Researcher: The target is a helix-turn-helix type 11 domain-containing protein from Methanosarcinales: MNPTKSKILEALNEAAEPMSIGEIAKAIDVSWATAKTNILELSQDKLLNIKKFGKNWIIWVDASNETMETCSKYRR

The starting nanobody, numbered sequentially along its chain, is: QVQLVESGGGLVQTGDSLRLSCAASGRTDSNLAMGWFRQAPGKERELVAAIYLSVGSPYYADFAKGRFTISRDNAKNMLYLRMSSLKPEDTAVYYCAAIERIRRVKRPEYYDYWGQGTQVTVSS

Folding the sequences together gives this model.
């Protein structure tokens, strides 16, 4: 079990809204780079979703309909 | 396509430990996570714990942290819930469940497959 990946999944399950890489990094007390690497690995395992809005990434575990509403919040 | 059968429930006393088992069969390779839910009479079904199968990462309800452990035996296709320091408030029917899609694991309505449940009764 990878403790960083466990903390990322826990944070996303508890979050009211999708999170940025930076928000995840702060929530689990790791560097931005460590968070990004583990987020990408989890995405390869199909355990989370990523949407890129330019420089900003949003990450979530909810269904697509909830994603559309949340993406509006983060849209430019 | 996935069948889930729980076992290991029963009557125990306050402070006891108990291990629940869930045998999974069928097309289990499409599941992303499995979990244990419980439902006491007159209450809503609530998550106890879930585990993401590919990475082994657990997620626990607050009441379960420190007392319950979810685990998986990949060779036997078994999911376990070890419950310790049991209290009368843990009395419920416990259900094994599996989810195929990326969704929040605490929401019972998102789970695709369910077992029939096993009764756990904790006496004072």
């Amino acid at each position: 079990m990878n403790p960083t990946k466990s903390k990322i999944l826990e944070a996303l399950n508890e979050a009211a809204e999708p999170m940025s890489i930076g928000e995840i990094a702060k929530a689990i007390d790791v560097s931005w780079a460590t968070a990004k690497t583990n987020i990408l690995e989890l995405s390869q395992d199909k355990l989370l979703n990523i949407k890129k809005f330019g420089k900003n990434w949003i990450i979530w575990v909810d269904a697509s309909n909830e994603t559309m509403e949340t993406c509006s919040k983060y849209r430019r | 396509q996935v069948q889930l059968v729980e076992s290991g429930g029963g009557l125990v006393q306050t402070g006891d430990s108990l291990r629940l088992s869930c045998a999974a069969s069928g097309r289990t390779d499409s599941n992303l996570a499995m979990g244990w839910f419980r439902q006491a009479p007159g209450k809503e079904r609530e998550l106890v714990a879930a585990i993401y199968l590919s990475v082994g990462s657990p997620y626990y309800a607050d009441f379960a942290k420190g007392r319950f452990t979810i685990s998986r035996d990949n060779a036997k296709n078994m999911l376990y819930l070890r419950m310790s320091s049991l209290k009368p408030e843990d009395t419920a029917v416990y259900y094994c469940a599996a989810i195929e899609r990326i969704r929040r694991v605490k929401r019972p309505e998102y789970y695709d497959y369910w077992g029939q449940g096993t009764q756990v009764t904790v006496s004072s």

Where does it sit?

Modeller: Its CDR2 lies against the target's first helix, around Ser6 to Glu14, and reaches Leu47. CDR3 meets Asn13 and the target's loops at Lys46 to Leu48 and Val61 to Asp62. All structures here are computed, and each outcome comes from comparing predicted interfaces rather than from measurement.

Researcher: What do the mutations S57G and Y110S do?

Modeller: The design is predicted to bind worse than the start. In CDR2, Ser57 hydrogen-bonds to the target's Ser6, which takes a side chain that glycine lacks. Tyr110 in CDR3 has no stable contact to lose. The variant has no reliable pose, so neither mutation can be singled out.

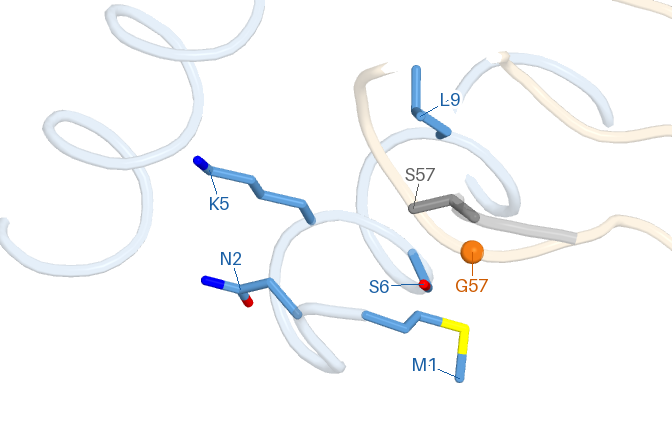
S57G near target Met1, Lys5 and Ser6, with the old side chain gray, the new orange and the target's residues blue. In every panel, a dashed line is a polar contact in that particular model; the discussion ignores those that don't recur across predictions.

Researcher: And R104Y with Y110K, both in CDR3?

Modeller: Computed binding goes down. Arg104 forms a salt bridge with the target's Asp62 and hydrogen-bonds to the backbone of Asn13 and Ala15. Tyrosine cannot keep the charge pairing, but the new placement is uncertain and Lys110 may contribute.

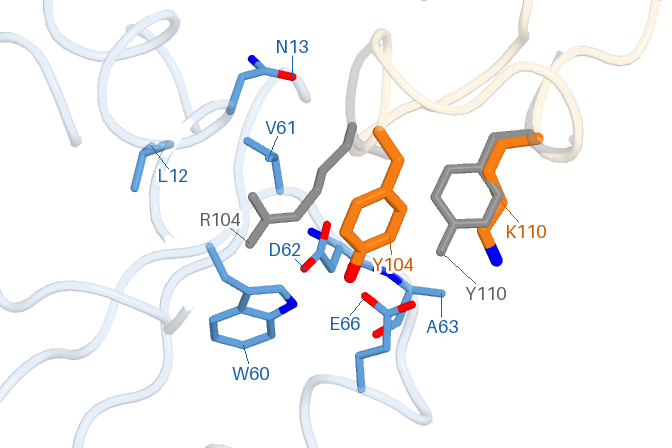
R104Y and Y110K with target Asn13, Val61 and Asp62.

Researcher: What about L32W and V105L?

Modeller: This pair is predicted to bind worse, with no trustworthy pose. Leu32 in CDR1 rests on the target's Leu47, while Val105 in CDR3 bonds to Asn13 through its backbone. Both replacements are larger, so crowding is possible.

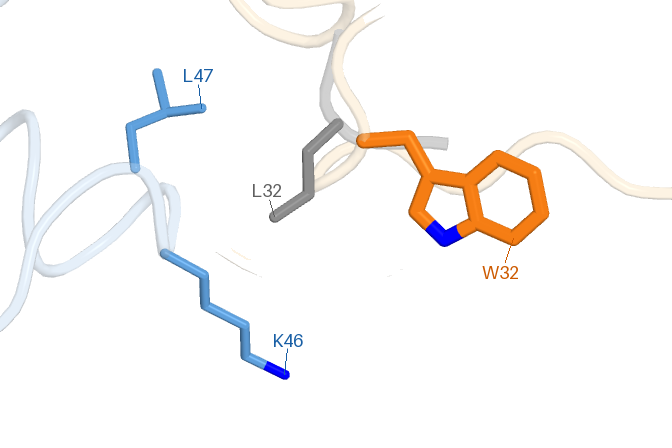
L32W beside target Lys46 and Leu47.

Researcher: Suppose CDR3 takes R103M and R104M.

Modeller: Computed binding drops. Arg103 makes a backbone hydrogen bond with the target's Val61, which methionine could in principle keep, but Arg104's salt bridge cannot survive. How the altered loop sits is unresolved.

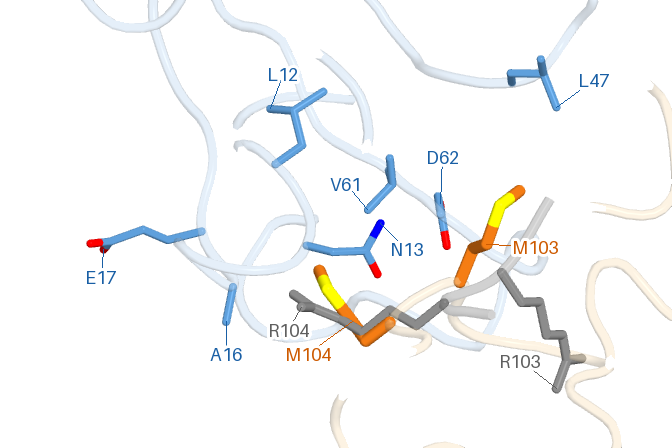
R103M and R104M near target Asn13, Val61 and Asp62.

Researcher: What does Y52Q do alone?

Modeller: It is predicted to bind worse. Tyr52 in CDR2 lies against the target's Leu9 and Leu47 and hydrogen-bonds to Asn13. Glutamine can hydrogen-bond too, but probably cannot cover two leucines as a ring does. That is an inference, since its position is uncertain.

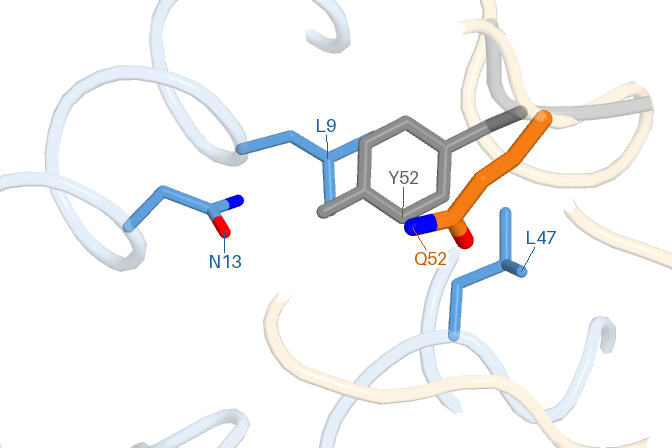
Y52Q with target Leu9, Asn13 and Leu47.

Researcher: And Y59Q, further along CDR2?

Modeller: Down goes computed binding, without a dependable pose. Tyr59 spreads across Glu10, Asn13 and Glu14 on the target's helix. A flexible glutamine likely offers less surface to pack against them.

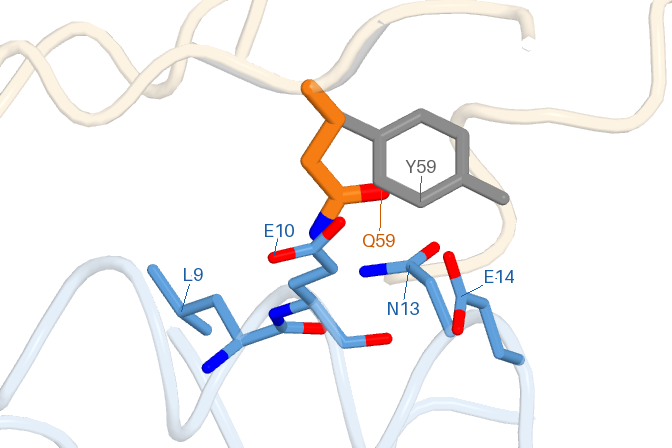
Y59Q by target Glu10, Asn13 and Glu14.

Researcher: How about S54A with I102F?

Modeller: The design is predicted to bind worse. Ser54 in CDR2 only grazes the target's Asp45 and Leu47, whereas Ile102 in CDR3 nestles against Lys46 through Asn49 and Val61. Phenylalanine may be too bulky there, though the pose is unsettled and the mutations come together.

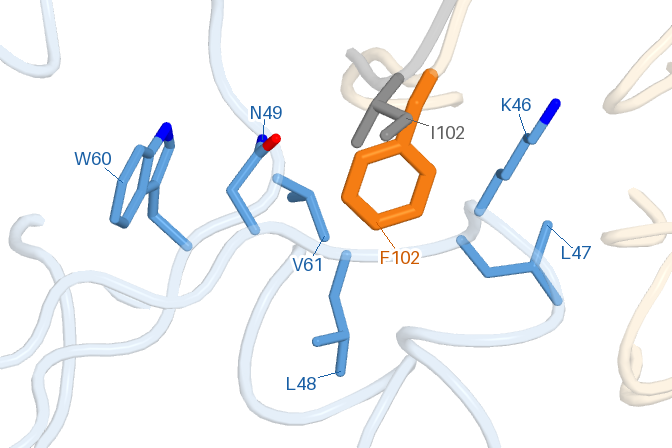
I102F among target Lys46, Leu47, Leu48 and Val61.

Researcher: What happens with V105H?

Modeller: Computed binding falls, and the complex cannot be placed with confidence. Val105's bond to the target's Asn13 uses backbone atoms that histidine also has, so the contacts don't explain the loss.

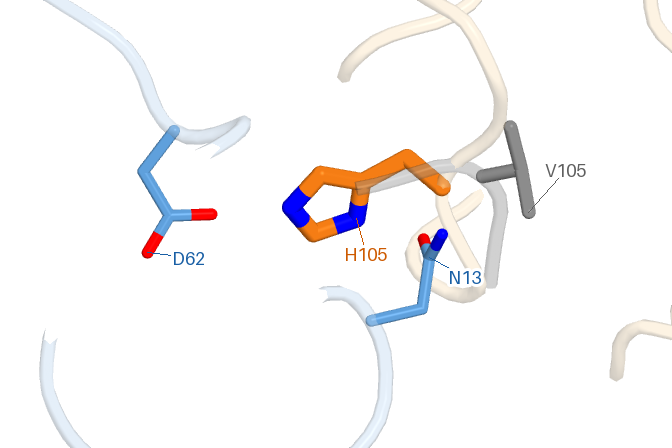
V105H near target Asn13 and Asp62.

Researcher: And R104S with K106L?

Modeller: This design is predicted to bind better and becomes the running best. Ser104 gives up the salt bridge but still touches the target's Asp62 and hydrogen-bonds to Asn13. Leu106 settles against Asn13, which lysine only brushed. Elsewhere in the binder, Tyr110 gains a hydrogen bond to Asp62 and Tyr59 loses its packing on Asn13. Arginine is thus dispensable at 104, and the pair may let CDR3 fit more closely.

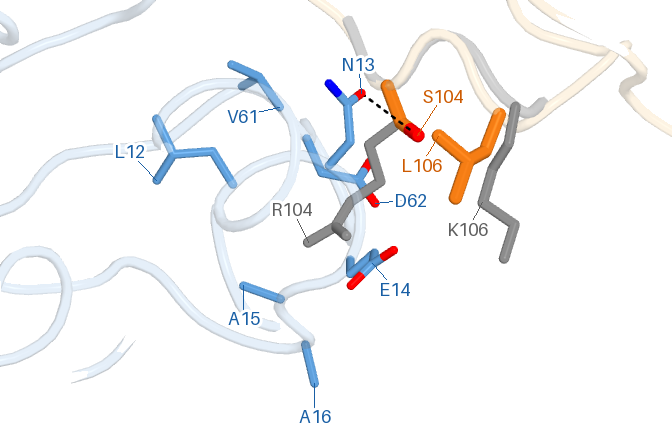
R104S and K106L with target Asn13, Val61 and Asp62.

Researcher: Building on that, what does V55N do?

Modeller: Computed binding goes down sharply. Val55 in CDR2 makes a hydrophobic contact with the target's Leu47. No credible pose emerges for asparagine, but its polar amide is presumably a poor partner for leucine.

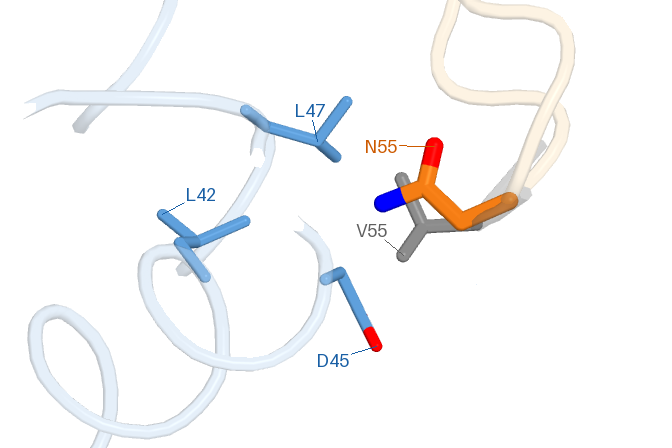
V55N beside target Leu42, Asp45 and Leu47.

Researcher: And its neighbour, S54D?

Modeller: It is predicted to bind far worse. Ser54 sits at the fringe of the target's Asp45 and Leu47, so aspartate would bring one negative charge near another. Repulsion is plausible, though the variant's geometry is uncertain.

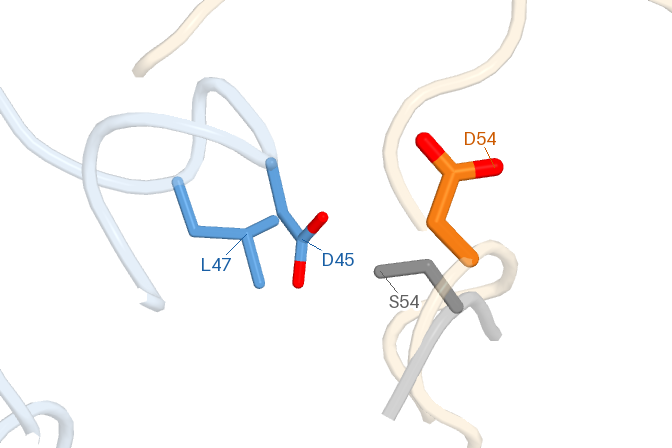
S54D near target Asp45 and Leu47.

Researcher: What about S57R with R107I?

Modeller: Computed binding falls steeply, with no clear pose. Long arginine replaces the small serine bonded to the target's Ser6. In CDR3, isoleucine removes the salt bridge that Arg107 makes with Asp62 in the running best. Either could account for it.

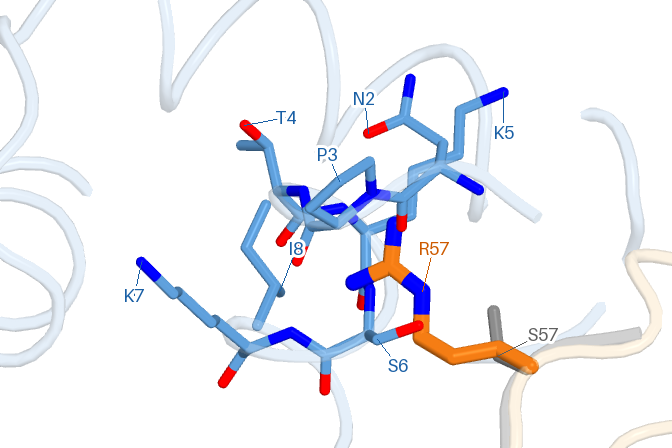
S57R by target Lys5, Ser6 and Lys7.

Researcher: What does I102T do?

Modeller: It is predicted to bind far better, and is carried forward as the running best. Threonine lets go of the target's Asn49 and Val61, keeps packing against Lys46, Leu47 and Leu48, and adds a hydrogen bond to the Lys46 backbone. It is branched like isoleucine, but its hydroxyl can satisfy a polar backbone group, which probably explains the gain. The binder's Leu32 now reaches Lys46, Tyr59 regains Asn13, and the backbone bond with Val61 passes from Arg103 to Ser104.

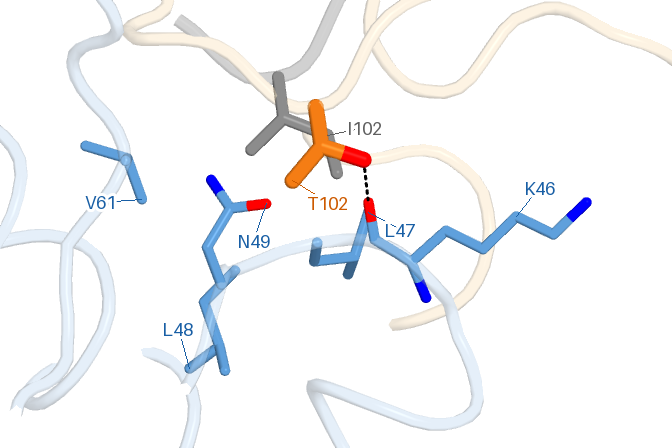
I102T with target Lys46, Leu47 and Leu48.

Researcher: And Y59F with S104I?

Modeller: There is a large drop in computed binding. Tyr59 now hydrogen-bonds to the target's Glu14, and Ser104 to Asn13. Both mutations remove a hydroxyl, and isoleucine adds bulk. Without a reliable pose, I can't say which matters more.

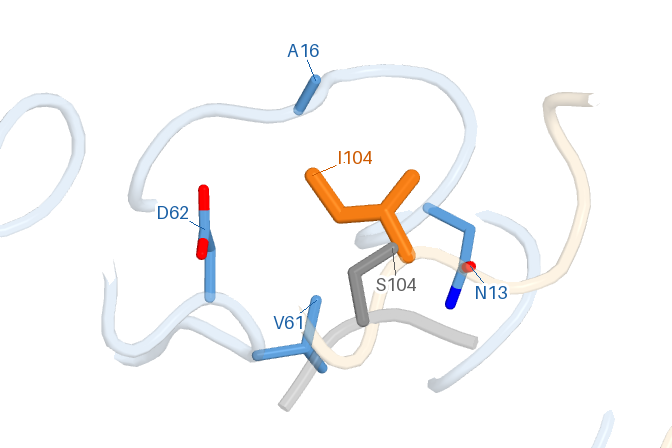
S104I near target Asn13, Val61 and Asp62.

Researcher: How do P58S and I99L fare?

Modeller: Computed binding is about unchanged, so the running best stays. Serine in CDR2 loses Pro58's contact with the target's Met1, and position 99 in CDR3 makes no lasting contact either way. The binder's Leu32 also slips off Leu47. These contacts seem to count for little.

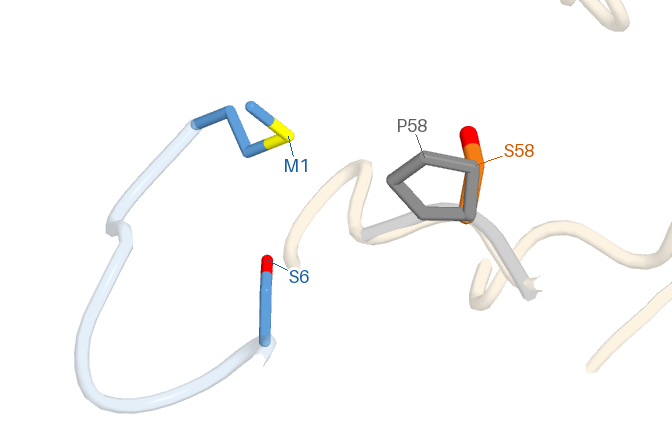
P58S with target Met1 and Ser6.

Researcher: What about I99L with R103N?

Modeller: This design is predicted to bind better and takes over as the running best. Arg103 only leans on the target's Ala63, while the shorter asparagine keeps that contact and hydrogen-bonds to its backbone. Leu99 still has no steady contact, and Leu32 again leaves Leu47. The new bond is the likelier cause, though R103N is never seen alone.

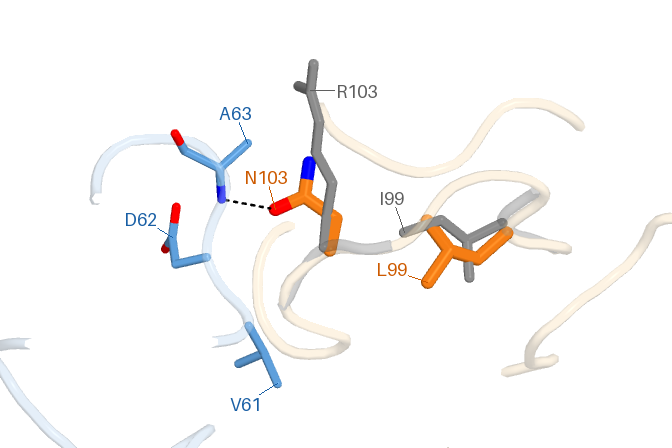
R103N and I99L with target Val61, Asp62 and Ala63.

Researcher: And T102V with S104N?

Modeller: Computed binding goes down a long way. Valine matches threonine's shape without its hydroxyl, and it leaves the target's Lys46 to Leu48 for Asp62. Asn104 touches Val61 and bonds to the Asp62 backbone, but loses serine's bonds to Asn13 and Val61. The binder's Asn103 swaps Ala63 for Leu47, and Leu32 loses Lys46. CDR3 appears to shift out of register, and either mutation could be responsible.

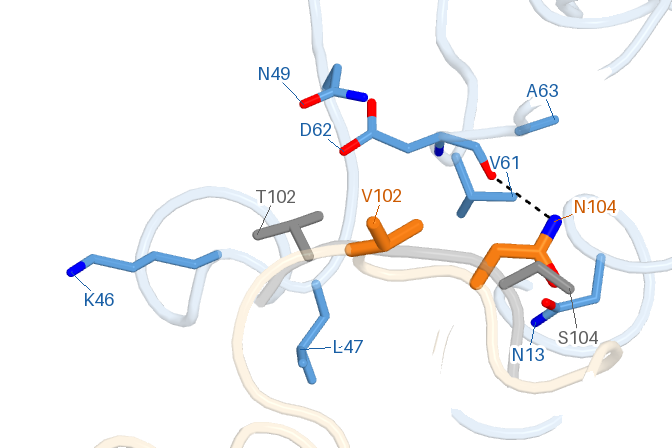
T102V and S104N among target Asn13, Lys46, Val61 and Asp62.

Researcher: Which design is best overall?

Modeller: The one carrying I99L, I102T, R103N, R104S and K106L. It has a confidently modelled interface and is predicted to bind far better than the start: QVQLVESGGGLVQTGDSLRLSCAASGRTDSNLAMGWFRQAPGKERELVAAIYLSVGSPYYADFAKGRFTISRDNAKNMLYLRMSSLKPEDTAVYYCAALERTNSVLRPEYYDYWGQGTQVTVSS

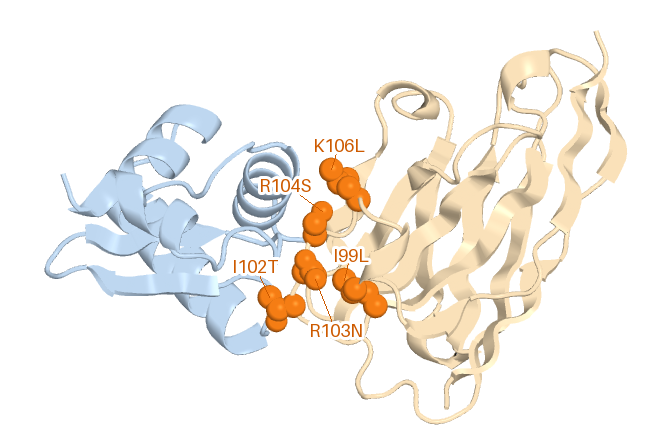
The final complex, with the target pale blue, the binder pale orange and the changed side chains as orange spheres.

Researcher: So what does this target want from a binder?

Modeller: In CDR3, the predictions favor short polar side chains that hydrogen-bond to the target: Thr102 to the Lys46 backbone, which is the clearest single gain, Asn103 to the Ala63 backbone, and Ser104 to Asn13. Around them, Val105 and Leu106 meet Asn13, while Arg107 and Tyr110 hold Asp62.

In CDR2, they favor keeping Tyr52 over the target's Leu9 and Leu47, hydrophobic Val55 against Leu47, small Ser57 at Ser6, and Tyr59 along Glu10 to Glu14, where framework Lys65 also pairs with Glu10.

They weigh against a negative charge at binder position 54, asparagine at 55, glutamine for either CDR2 tyrosine, and histidine at 105. More tentatively, since the evidence comes from paired mutations, they disfavor extra bulk at 32, 57 and 102, and losing the hydroxyls at 59 and 104.